Design review of an antibody Fv against a DUF6455 protein

The target is a DUF6455 domain-containing protein from Yoonia sediminilitoris.

Target sequence: MKPMGEPRKHYWQVLKMANATGTPLQAAFEDGDLGSADFADLITKCQRCPQPEKCSVILDRVRKLPDTPDFCPNRETYARLRRQA

Starting Fv, numbered sequentially along each chain: VH: DVQLQESGPSLVKPSQTLSLTCSVTGDSISSKHWSWIRKFPGNRLEYMGYVSYSGDAYYNPSLKSRISITRDTSKNQYYLDLNSVTTEDTATYYCANNAFFYWGQGTLVTVSA VL: DIVLTQSPATLSVTPGNSVSLSCRASQSVFFFFHWYQQKSHESPRLLIKAGTKLFSGIPSRFSGSGSGTDFTLSINSVETEDFGMYFCQQLIMPPTTFGGGTKLEIK

In silico complex, binder last:
């Protein structure tokens, strides 16, 4: 049985998208607003992304986005964390 | 201030179910995730799982067929059930909040015939 | 699972001296990392959150450095109440895991 894909692929995607959209993951983690369960949920949703190849192309080409792409399953979570910051 | 307190039996016989309660004060459990952790003799810490704000649970794969974590928001309590225990389940059990900023005092559970 | 390797296993120190404790992760955990102290018969006490940030109420003689895979907890001028166990934790990948601990004891 092939094991699931490398877990670090998806957490890299989450971290890259958060950075590109100005989502303050580190500050949220430091403040207790983002726990291990919350980060695991971001990864799980990213694994179910409908357009993972489009996401990778975008994140490889740009360092900043004006907002999270509409296809991203974590869009609402990133927006919430930015509002809380 | 958030405070967590474990309660339950200190002695459980092999093959029985270990059942513990975590009582939370200073915060509502209905809006956050809440965890169980245990420490074995010899100082090894093991994360057991959490119950989410929605009542769903995550379980460490090492325990998933034996463990249940549930909650009662009206009592502001959440619970650990560990089935089919053996002497290897002897440990100090802790509850903790989502951020792991606050831990309970811990309760030692001994599994012995 | 992500493995955290703490070293040394035991560290003997005379009060007043400074020490550093090491924790190395089997893969990058970025800033999803905590340090704890645990004294006999007590619960874990969070010292350093996110690898480098002092938790509320913790004396400033404690500090954390590093990121990614290599983390250090430093105690400047160790006091007698500092003896006990120290654990590291990664929080990037479920299940969250802990290091095996470093025992800080009087020399």
């Amino acid at each position: 049985m092939k094991p699931m894909g490398e877990p670090r692929k998806h957490y890299w995607q989450v971290l890259k998208m958060a950075n590109a959209t100005g989502t303050p993951l580190q500050a949220a983690f430091e403040d207790g607003d983002l726990g291990s369960a919350d980060f695991a949920d971001l990864i799980t949703k990213c694994q179910r992304c409908p357009q993972p190849e489009k996401c990778s192309v975008i994140l490889d080409r740009v360092r900043k986005l004006p907002d999270t792409p509409d296809f991203c399953p974590n869009r609402e979570t990133y927006a919430r964390l930015r509002r809380q910051a | 201030d958030v405070q967590l307190q474990e309660s339950g039996p200190s002695l459980v016989k092999p093959s029985q179910t270990l059942s513990l309660t975590c009582s939370v004060t200073g915060d509502s459990i209905s809006s956050k995730h809440w965890s169980w952790i245990r420490k074995f003799p010899g100082n090894r810490l093991e994360y057991m799982g959490y119950v989410s704000y929605s009542g769903d649970a995550y379980y460490n794969p090492s325990l998933k067929s034996r463990i249940s974590i549930t909650r009662d928001t009206s009592k502001n309590q959440y619970y650990l059930d560990l089935n089919s225990v053996t002497t290897e389940d002897t440990a100090t059990y802790y509850c903790a909040n989502n951020a792991f900023f606050y831990w309970g005092q811990g309760t030692l559970v001994t599994v012995s015939a | 699972d992500i493995v955290l390797t703490q070293s040394p296993a035991t560290l003997s120190v005379t009060p007043g001296n400074s020490v550093s404790l090491s924790c190395r992760a089997s893969q990058s955990v970025f800033f999803f990392f905590h340090w704890y102290q645990q004294k006999s018969h007590e619960s874990p006490r969070l010292l350093i959150k996110a690898g480098t940030k002092l938790f509320s109420g913790i004396p400033s003689r404690f500090s954390g450095s590093g990121s990614g895979t290599d983390f250090t907890l430093s105690i400047n001028s160790v006091e007698t109440e500092d003896f006990g166990m120290y654990f590291c934790q990664q929080l990037i990948m479920p299940p969250t895991t802990f290091g095996g601990g470093t025992k800080l004891e009087i020399k």

All structures and binding outcomes here are computed predictions, and none has been measured in an assay.

Heavy-chain Phe101Lys with light-chain Phe31Lys is predicted to diminish affinity sharply. In the starting design, Phe101 in CDR-H3 lies against target Asp31 and Gly32, and Phe31 in CDR-L1 covers target Leu25, Gln26 and Phe29. The mutant cannot be placed reliably on the target, so its contacts are unknown. Flexible, charged lysines are probably poor substitutes for these flat, nonpolar rings.

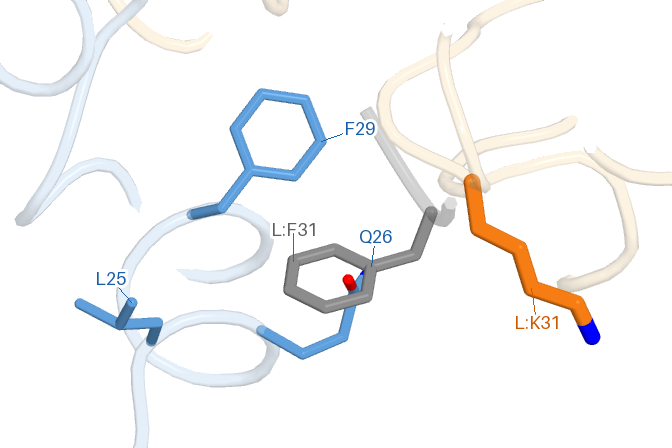
Light-chain Phe31Lys beside target Leu25, Gln26 and Phe29, with the old side chain gray, the new one orange and target residues blue. Throughout, dashed lines are the polar contacts of just the one model drawn; the text counts only contacts that most of the models share.

The next mutant carries light-chain Ser28Thr and Phe31His, and its predicted binding is on par with that of the starting design. Where Ser28 only grazes target Tyr11, Thr28 forms a backbone hydrogen bond to it and touches Trp12. His31 keeps target Gln26 but gives up Leu25 and Phe29, while light-chain Phe32 picks up Leu25 and Gln26. Gains and losses may cancel, and neither change is kept.

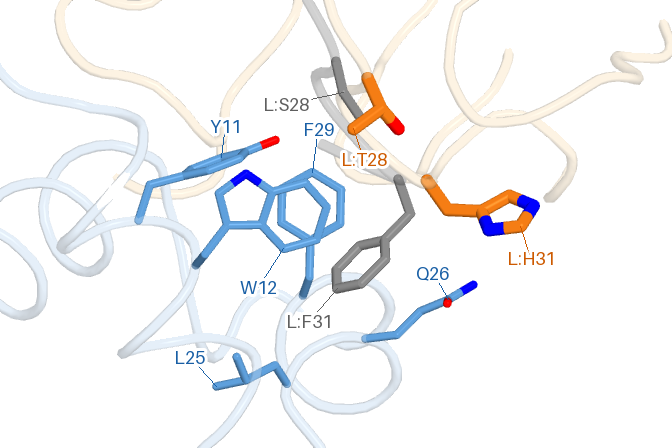
Light-chain Phe31His and Ser28Thr with target Tyr11, Trp12, Leu25, Gln26 and Phe29.

Introduce heavy-chain His33Leu and light-chain His34Val, and the result is a steep decline in predicted binding. His33 in CDR-H1 touches target Ala37 and hydrogen-bonds to Asp38. Leucine reaches both but cannot form the bond, leaving a nonpolar group against a carboxylate, which is a plausible cost. Val34 in CDR-L1 still touches target Phe29, as the histidine does.

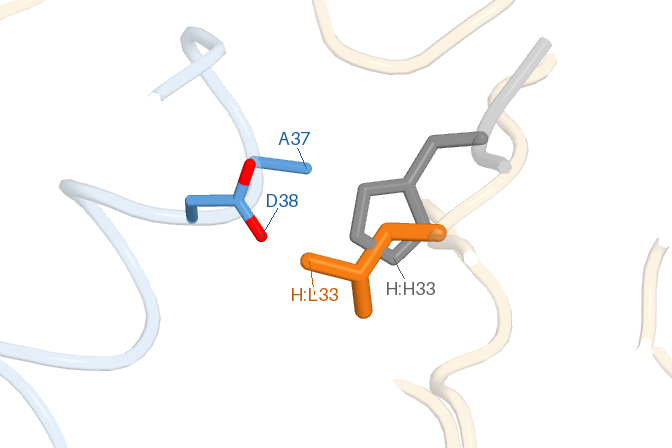
Heavy-chain His33Leu beside target Ala37 and Asp38.

As for the mutant with heavy-chain Phe100Ser and light-chain Phe32Leu, it is expected to bind much worse. Phe100 in CDR-H3 only brushes target Ser36, and serine makes no lasting contact. Leu32 keeps the ring's partners, target Phe29 and Phe39, but the pose shifts, and other light-chain residues lose target Leu25, Phe39 and Tyr11. The ring at light-chain 32 may help seat the antibody against those phenylalanines.

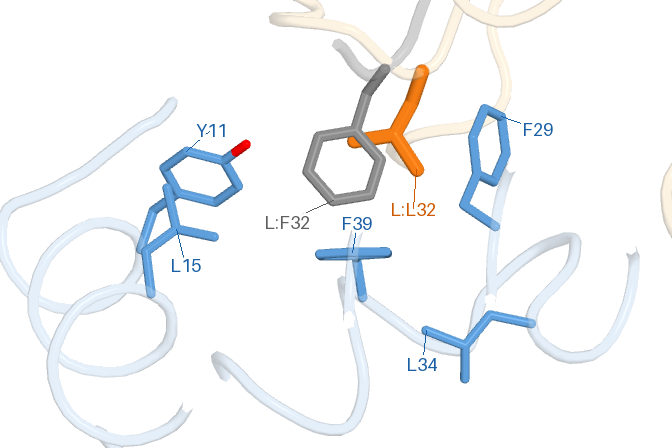
Light-chain Phe32Leu among target Tyr11, Leu15, Phe29, Leu34 and Phe39.

Heavy-chain Asn98Asp with light-chain Phe30Leu seems, in the model, to enhance affinity. Asn98 in CDR-H3 hydrogen-bonds to target Asp38. Asp98 instead nestles against target Gly35, Ser36 and Ala37 and hydrogen-bonds to the backbone of Ser36, Ala37 and Asp38. A helix begins here, and its exposed amide groups suit a carboxylate, which probably outweighs the nearby like charge of Asp38. Leu30 in CDR-L1 only skims target Tyr11, Trp12 and Leu15, which the phenylalanine covers. Both changes carry forward in what is now the current lead.

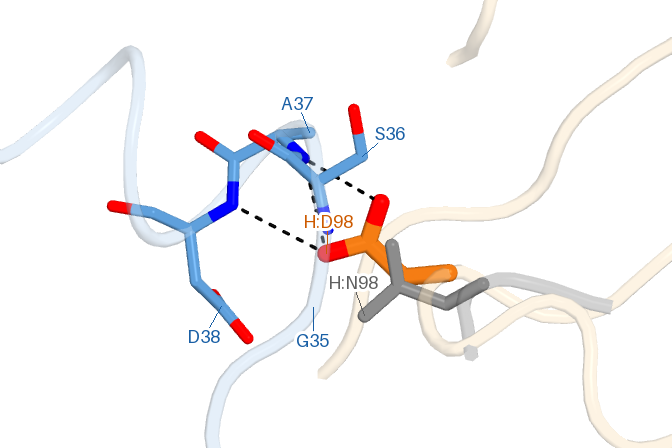
Heavy-chain Asn98Asp with target Gly35, Ser36, Ala37 and Asp38.

With light-chain Lys49Tyr and Ala50Ile, predicted binding is far weaker than that of the current lead. Framework Lys49 lies along target Glu30 and hydrogen-bonds to its backbone, while Ala50 in CDR-L2 sits against Phe29 and Glu30. No dependable pose emerges for the mutant. The bulkier side chains may crowd a close approach to this helix.

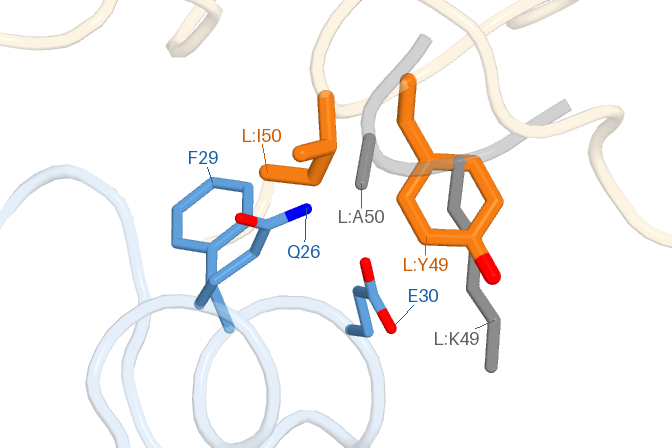
Light-chain Ala50Ile and Lys49Tyr near target Gln26, Phe29 and Glu30.

Making heavy-chain Tyr53Gln and light-chain Phe31Leu brings a decline in predicted binding. Tyr53 in CDR-H2 has only glancing contact with target Asp41 and Lys45, and glutamine has none that persists. Leu31 loosens the ring's hold on target Gln26 and Phe29, suggesting that hydrophobicity alone is not enough there. Hydrogen bonds gained by heavy-chain Asp98 and light-chain Ser28 do not compensate.

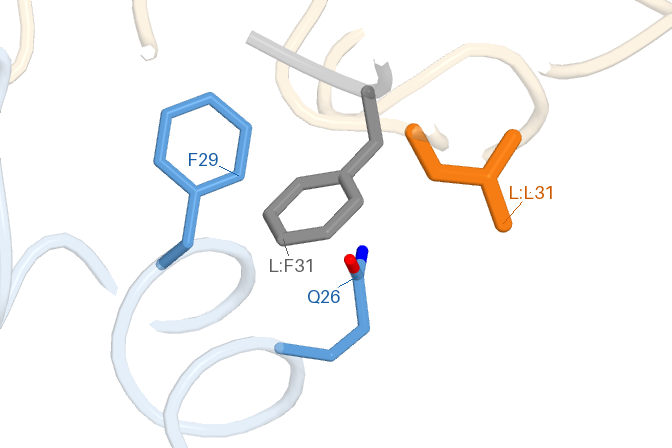
Light-chain Phe31Leu beside target Gln26 and Phe29.

The mutant combining light-chain Phe31Gln and Phe32Leu is predicted to bind much worse. Gln31 scarcely reaches target Gln26 and Phe29, while Leu32 again retains Phe29 and Phe39. Light-chain Ser28 gains a backbone hydrogen bond to target Tyr11, but removing both rings around target Phe29 probably costs far more.

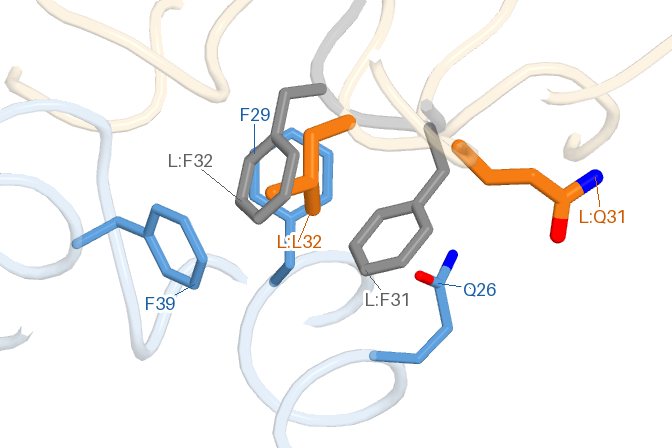
Light-chain Phe32Leu and Phe31Gln with target Gln26, Phe29 and Phe39.

Heavy-chain Asp98Asn with Phe101Tyr appears to diminish predicted affinity greatly. Asn98 trades the backbone bonds at the helix start for its original bond to target Asp38. Tyr101 keeps target Gly32 and bonds to the Glu30 backbone, but loses Asp31. Light-chain Phe31 and Lys49 also lose their packing against target Phe29 and Glu30, respectively. The result fits an important role for the aspartate, though tyrosine may share the blame.

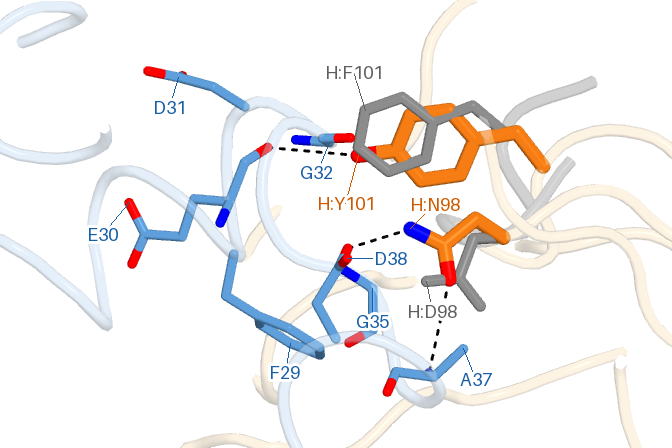
Heavy-chain Asp98Asn and Phe101Tyr among target Phe29 to Gly32, Gly35, Ala37 and Asp38.

For heavy-chain Asp98Thr with Phe101His, computed binding is far weaker than that of the current lead. Thr98 only brushes target Gly35 and Ser36, without the aspartate's hydrogen bonds. His101 exchanges contact with target Asp31 and Gly32 for a bond to the Glu30 backbone, and the pose moves. That bond seems insufficient to replace the lost anchoring.

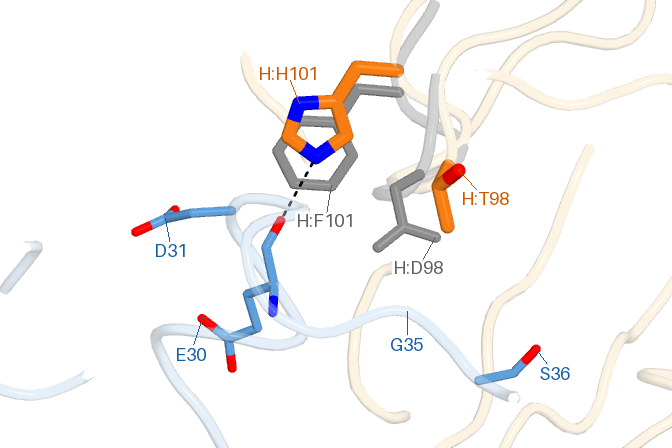
Heavy-chain Asp98Thr and Phe101His with target Glu30, Asp31, Gly35 and Ser36, the old binder overlaid on the new pose.

Introduce heavy-chain Phe101Trp and light-chain Pro94Ser, and there is no real shift in predicted binding. Tryptophan covers target Asp31 and Gly32 as phenylalanine does, so this loop apparently accepts a larger aromatic face. Ser94 in CDR-L3 weakens the proline's contact with target Ala40 at little evident cost. The current lead stays.

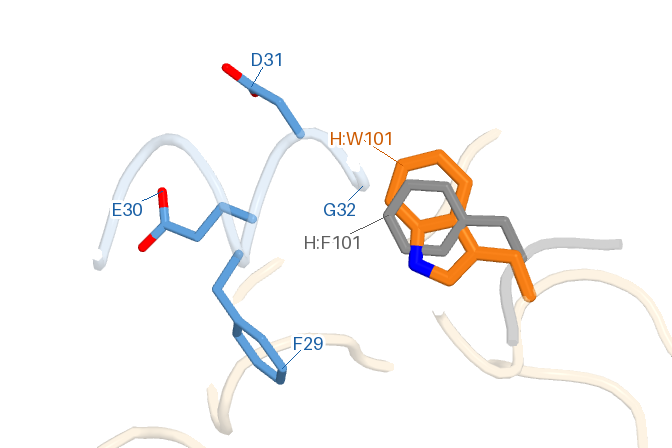
Heavy-chain Phe101Trp beside target Phe29, Glu30, Asp31 and Gly32.

Given light-chain Gln27Phe, Phe31Tyr and Lys49His, the Fv is expected to bind about the same. Phe27 in CDR-L1 reaches target Arg8 and Tyr11, where glutamine has no stable contact. Tyr31 retains target Gln26 but loses Phe29, and His49 reproduces the lysine's contacts with Glu30. Heavy-chain Asp98 and light-chain Ser28 also gain hydrogen bonds, yet the added contacts bring no net benefit and the changes are dropped.

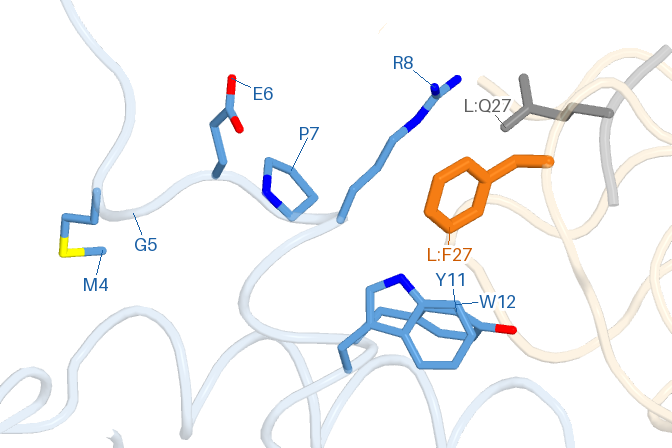
Light-chain Gln27Phe near target Met4 to Arg8, Tyr11 and Trp12.

Heavy-chain Tyr50Phe with light-chain Leu91Lys is modelled to reduce affinity severely. Phe50 in CDR-H2 still touches target Ala37, and Lys91 in CDR-L3 keeps the leucine's partners, Phe29 and Ser36. However, heavy-chain Asp98 loses backbone bonds to target Ser36 and Asp38, and heavy-chain His33 loses packing against Asp38. A charge beside target Phe29 may unsettle this network, although the missing tyrosine hydroxyl could also matter.

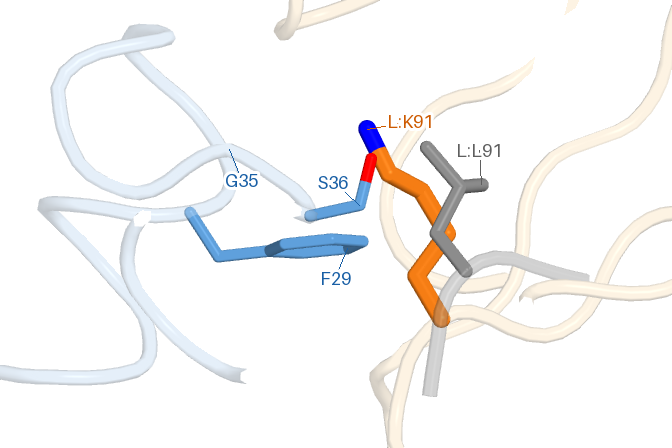
Light-chain Leu91Lys with target Phe29, Gly35 and Ser36.

Here the mutant is heavy-chain Ala99Ser with light-chain Met93Gln, and its predicted binding is stronger than that of the current lead. Ser99 in CDR-H3 touches target Gly32 just as alanine does. In CDR-L3, Met93 rests against target Arg8 and Tyr11, whereas Gln93 hydrogen-bonds to Tyr11. An amide suits the polar side of a tyrosine and may explain the gain, but it is not tested alone. Both changes join the current lead.

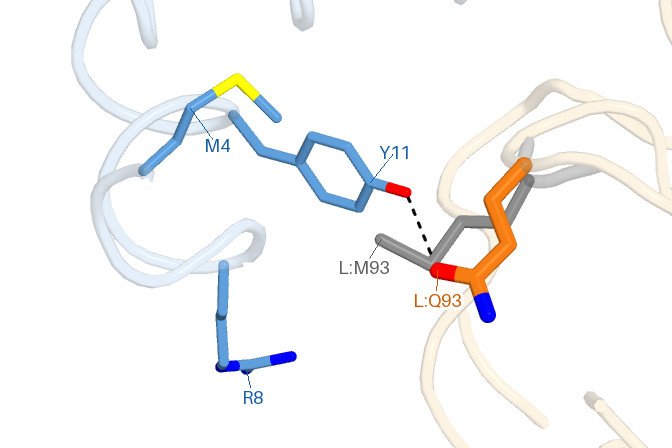
Light-chain Met93Gln near target Met4, Arg8 and Tyr11.

Put in heavy-chain Asp98Gln and light-chain Phe31Gln, and predicted binding falls steeply. The longer, neutral Gln98 loses the bonds to the helix start and merely skims target Gly32 to Gly35 and Asp38. Gln31 again makes only faint contact with target Gln26 and Phe29. Both sites loosen, so either could drive the loss.

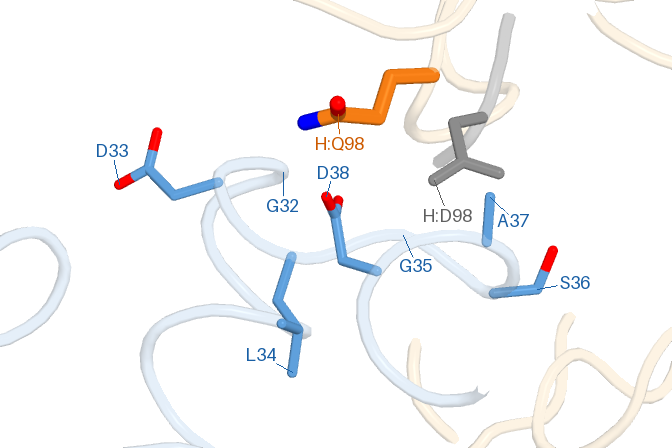
Heavy-chain Asp98Gln along target Gly32 to Asp38.

As for light-chain Lys49Val with Ile92Ser, this mutant is predicted to bind about the same. Val49 touches target Glu30 without the lysine's backbone bond, suggesting that neither the bond nor the charge is essential. Ser92 in CDR-L3 has only slight contact with target Tyr11 and Phe39, which isoleucine covers, while light-chain Phe31 regains target Leu25. Neither change is kept.

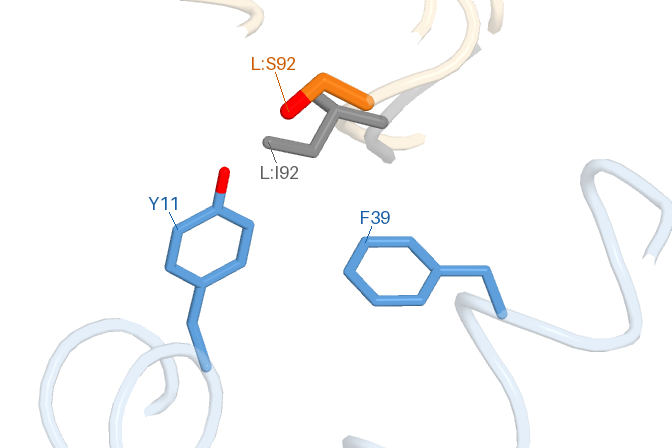
Light-chain Ile92Ser beside target Tyr11 and Phe39.

Heavy-chain Phe100Gly with light-chain Ile92Val and Pro94Ile seems to enhance predicted affinity. Gly100 gives up a marginal contact with target Ser36, and Val92 keeps Phe39 while releasing Tyr11. Ile94 extends the proline's contact with target Ala40 to Ser36 and Ala37, plausibly because a branched nonpolar side chain fits over these small helix residues. Heavy-chain Asp98 gains a bond to target Ser36, and light-chain Leu30 and Phe31 settle against Leu15 and Leu25, respectively, although heavy-chain Ser99 leaves Gly32. The three changes are kept together, their separate effects unknown.

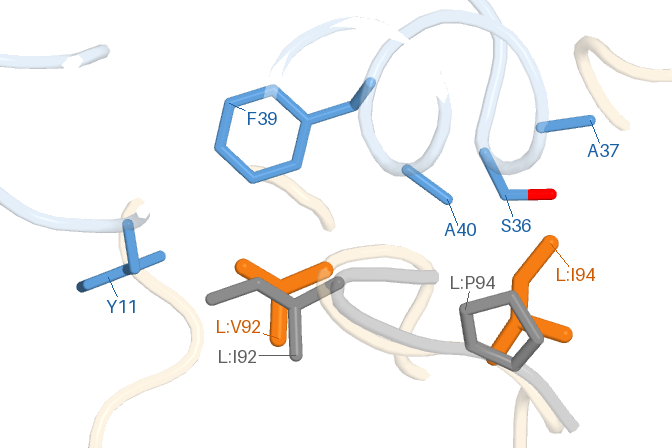
Light-chain Ile92Val and Pro94Ile with target Tyr11, Ser36, Ala37, Phe39 and Ala40.

This mutant is the best overall, with a confidently modelled interface and predicted binding far stronger than that of the starting design. It carries heavy-chain Asn98Asp, Ala99Ser and Phe100Gly, and light-chain Phe30Leu, Ile92Val, Met93Gln and Pro94Ile.

Final Fv: VH: DVQLQESGPSLVKPSQTLSLTCSVTGDSISSKHWSWIRKFPGNRLEYMGYVSYSGDAYYNPSLKSRISITRDTSKNQYYLDLNSVTTEDTATYYCANDSGFYWGQGTLVTVSA VL: DIVLTQSPATLSVTPGNSVSLSCRASQSVLFFFHWYQQKSHESPRLLIKAGTKLFSGIPSRFSGSGSGTDFTLSINSVETEDFGMYFCQQLVQIPTTFGGGTKLEIK

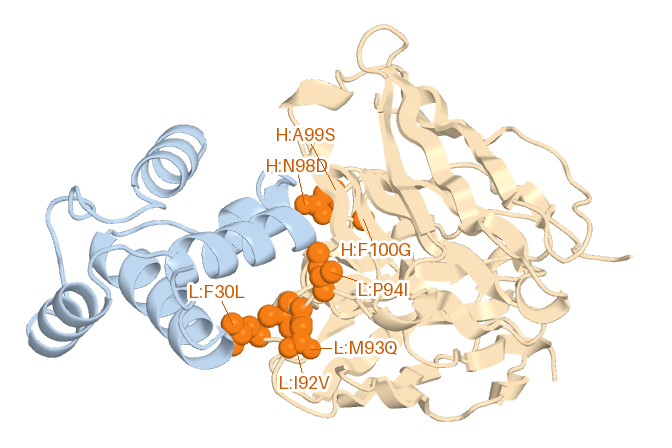
The final complex, with the target pale blue, the binder pale orange and side chains that differ from the start shown as orange spheres.

The predictions favor a binder that grips two neighboring features of this target, with the caution that every mutant combines changes. At the helix start, target Ser36 to Asp38, they favor aspartate at heavy-chain 98 to meet the backbone, histidine at heavy-chain 33 to bond with Asp38, and isoleucine at light-chain 94 to cover Ser36, Ala37 and Ala40. Around target Phe29 and Phe39, they favor an aromatic ring at light-chain 31, phenylalanine at 32, leucine at 91 and a small alanine at 50. Phenylalanine or tryptophan at heavy-chain 101 suits the adjoining target Asp31 and Gly32.

Light-chain 49 and 92 appear more forgiving, heavy-chain 100 needs no ring, and extra contact around target Tyr11 does not reliably help. The predictions argue against replacing heavy-chain Asp98 with a neutral residue, removing the rings at light-chain 31 and 32, placing lysine at light-chain 31 or 91 or heavy-chain 101, and enlarging light-chain 49 and 50 together.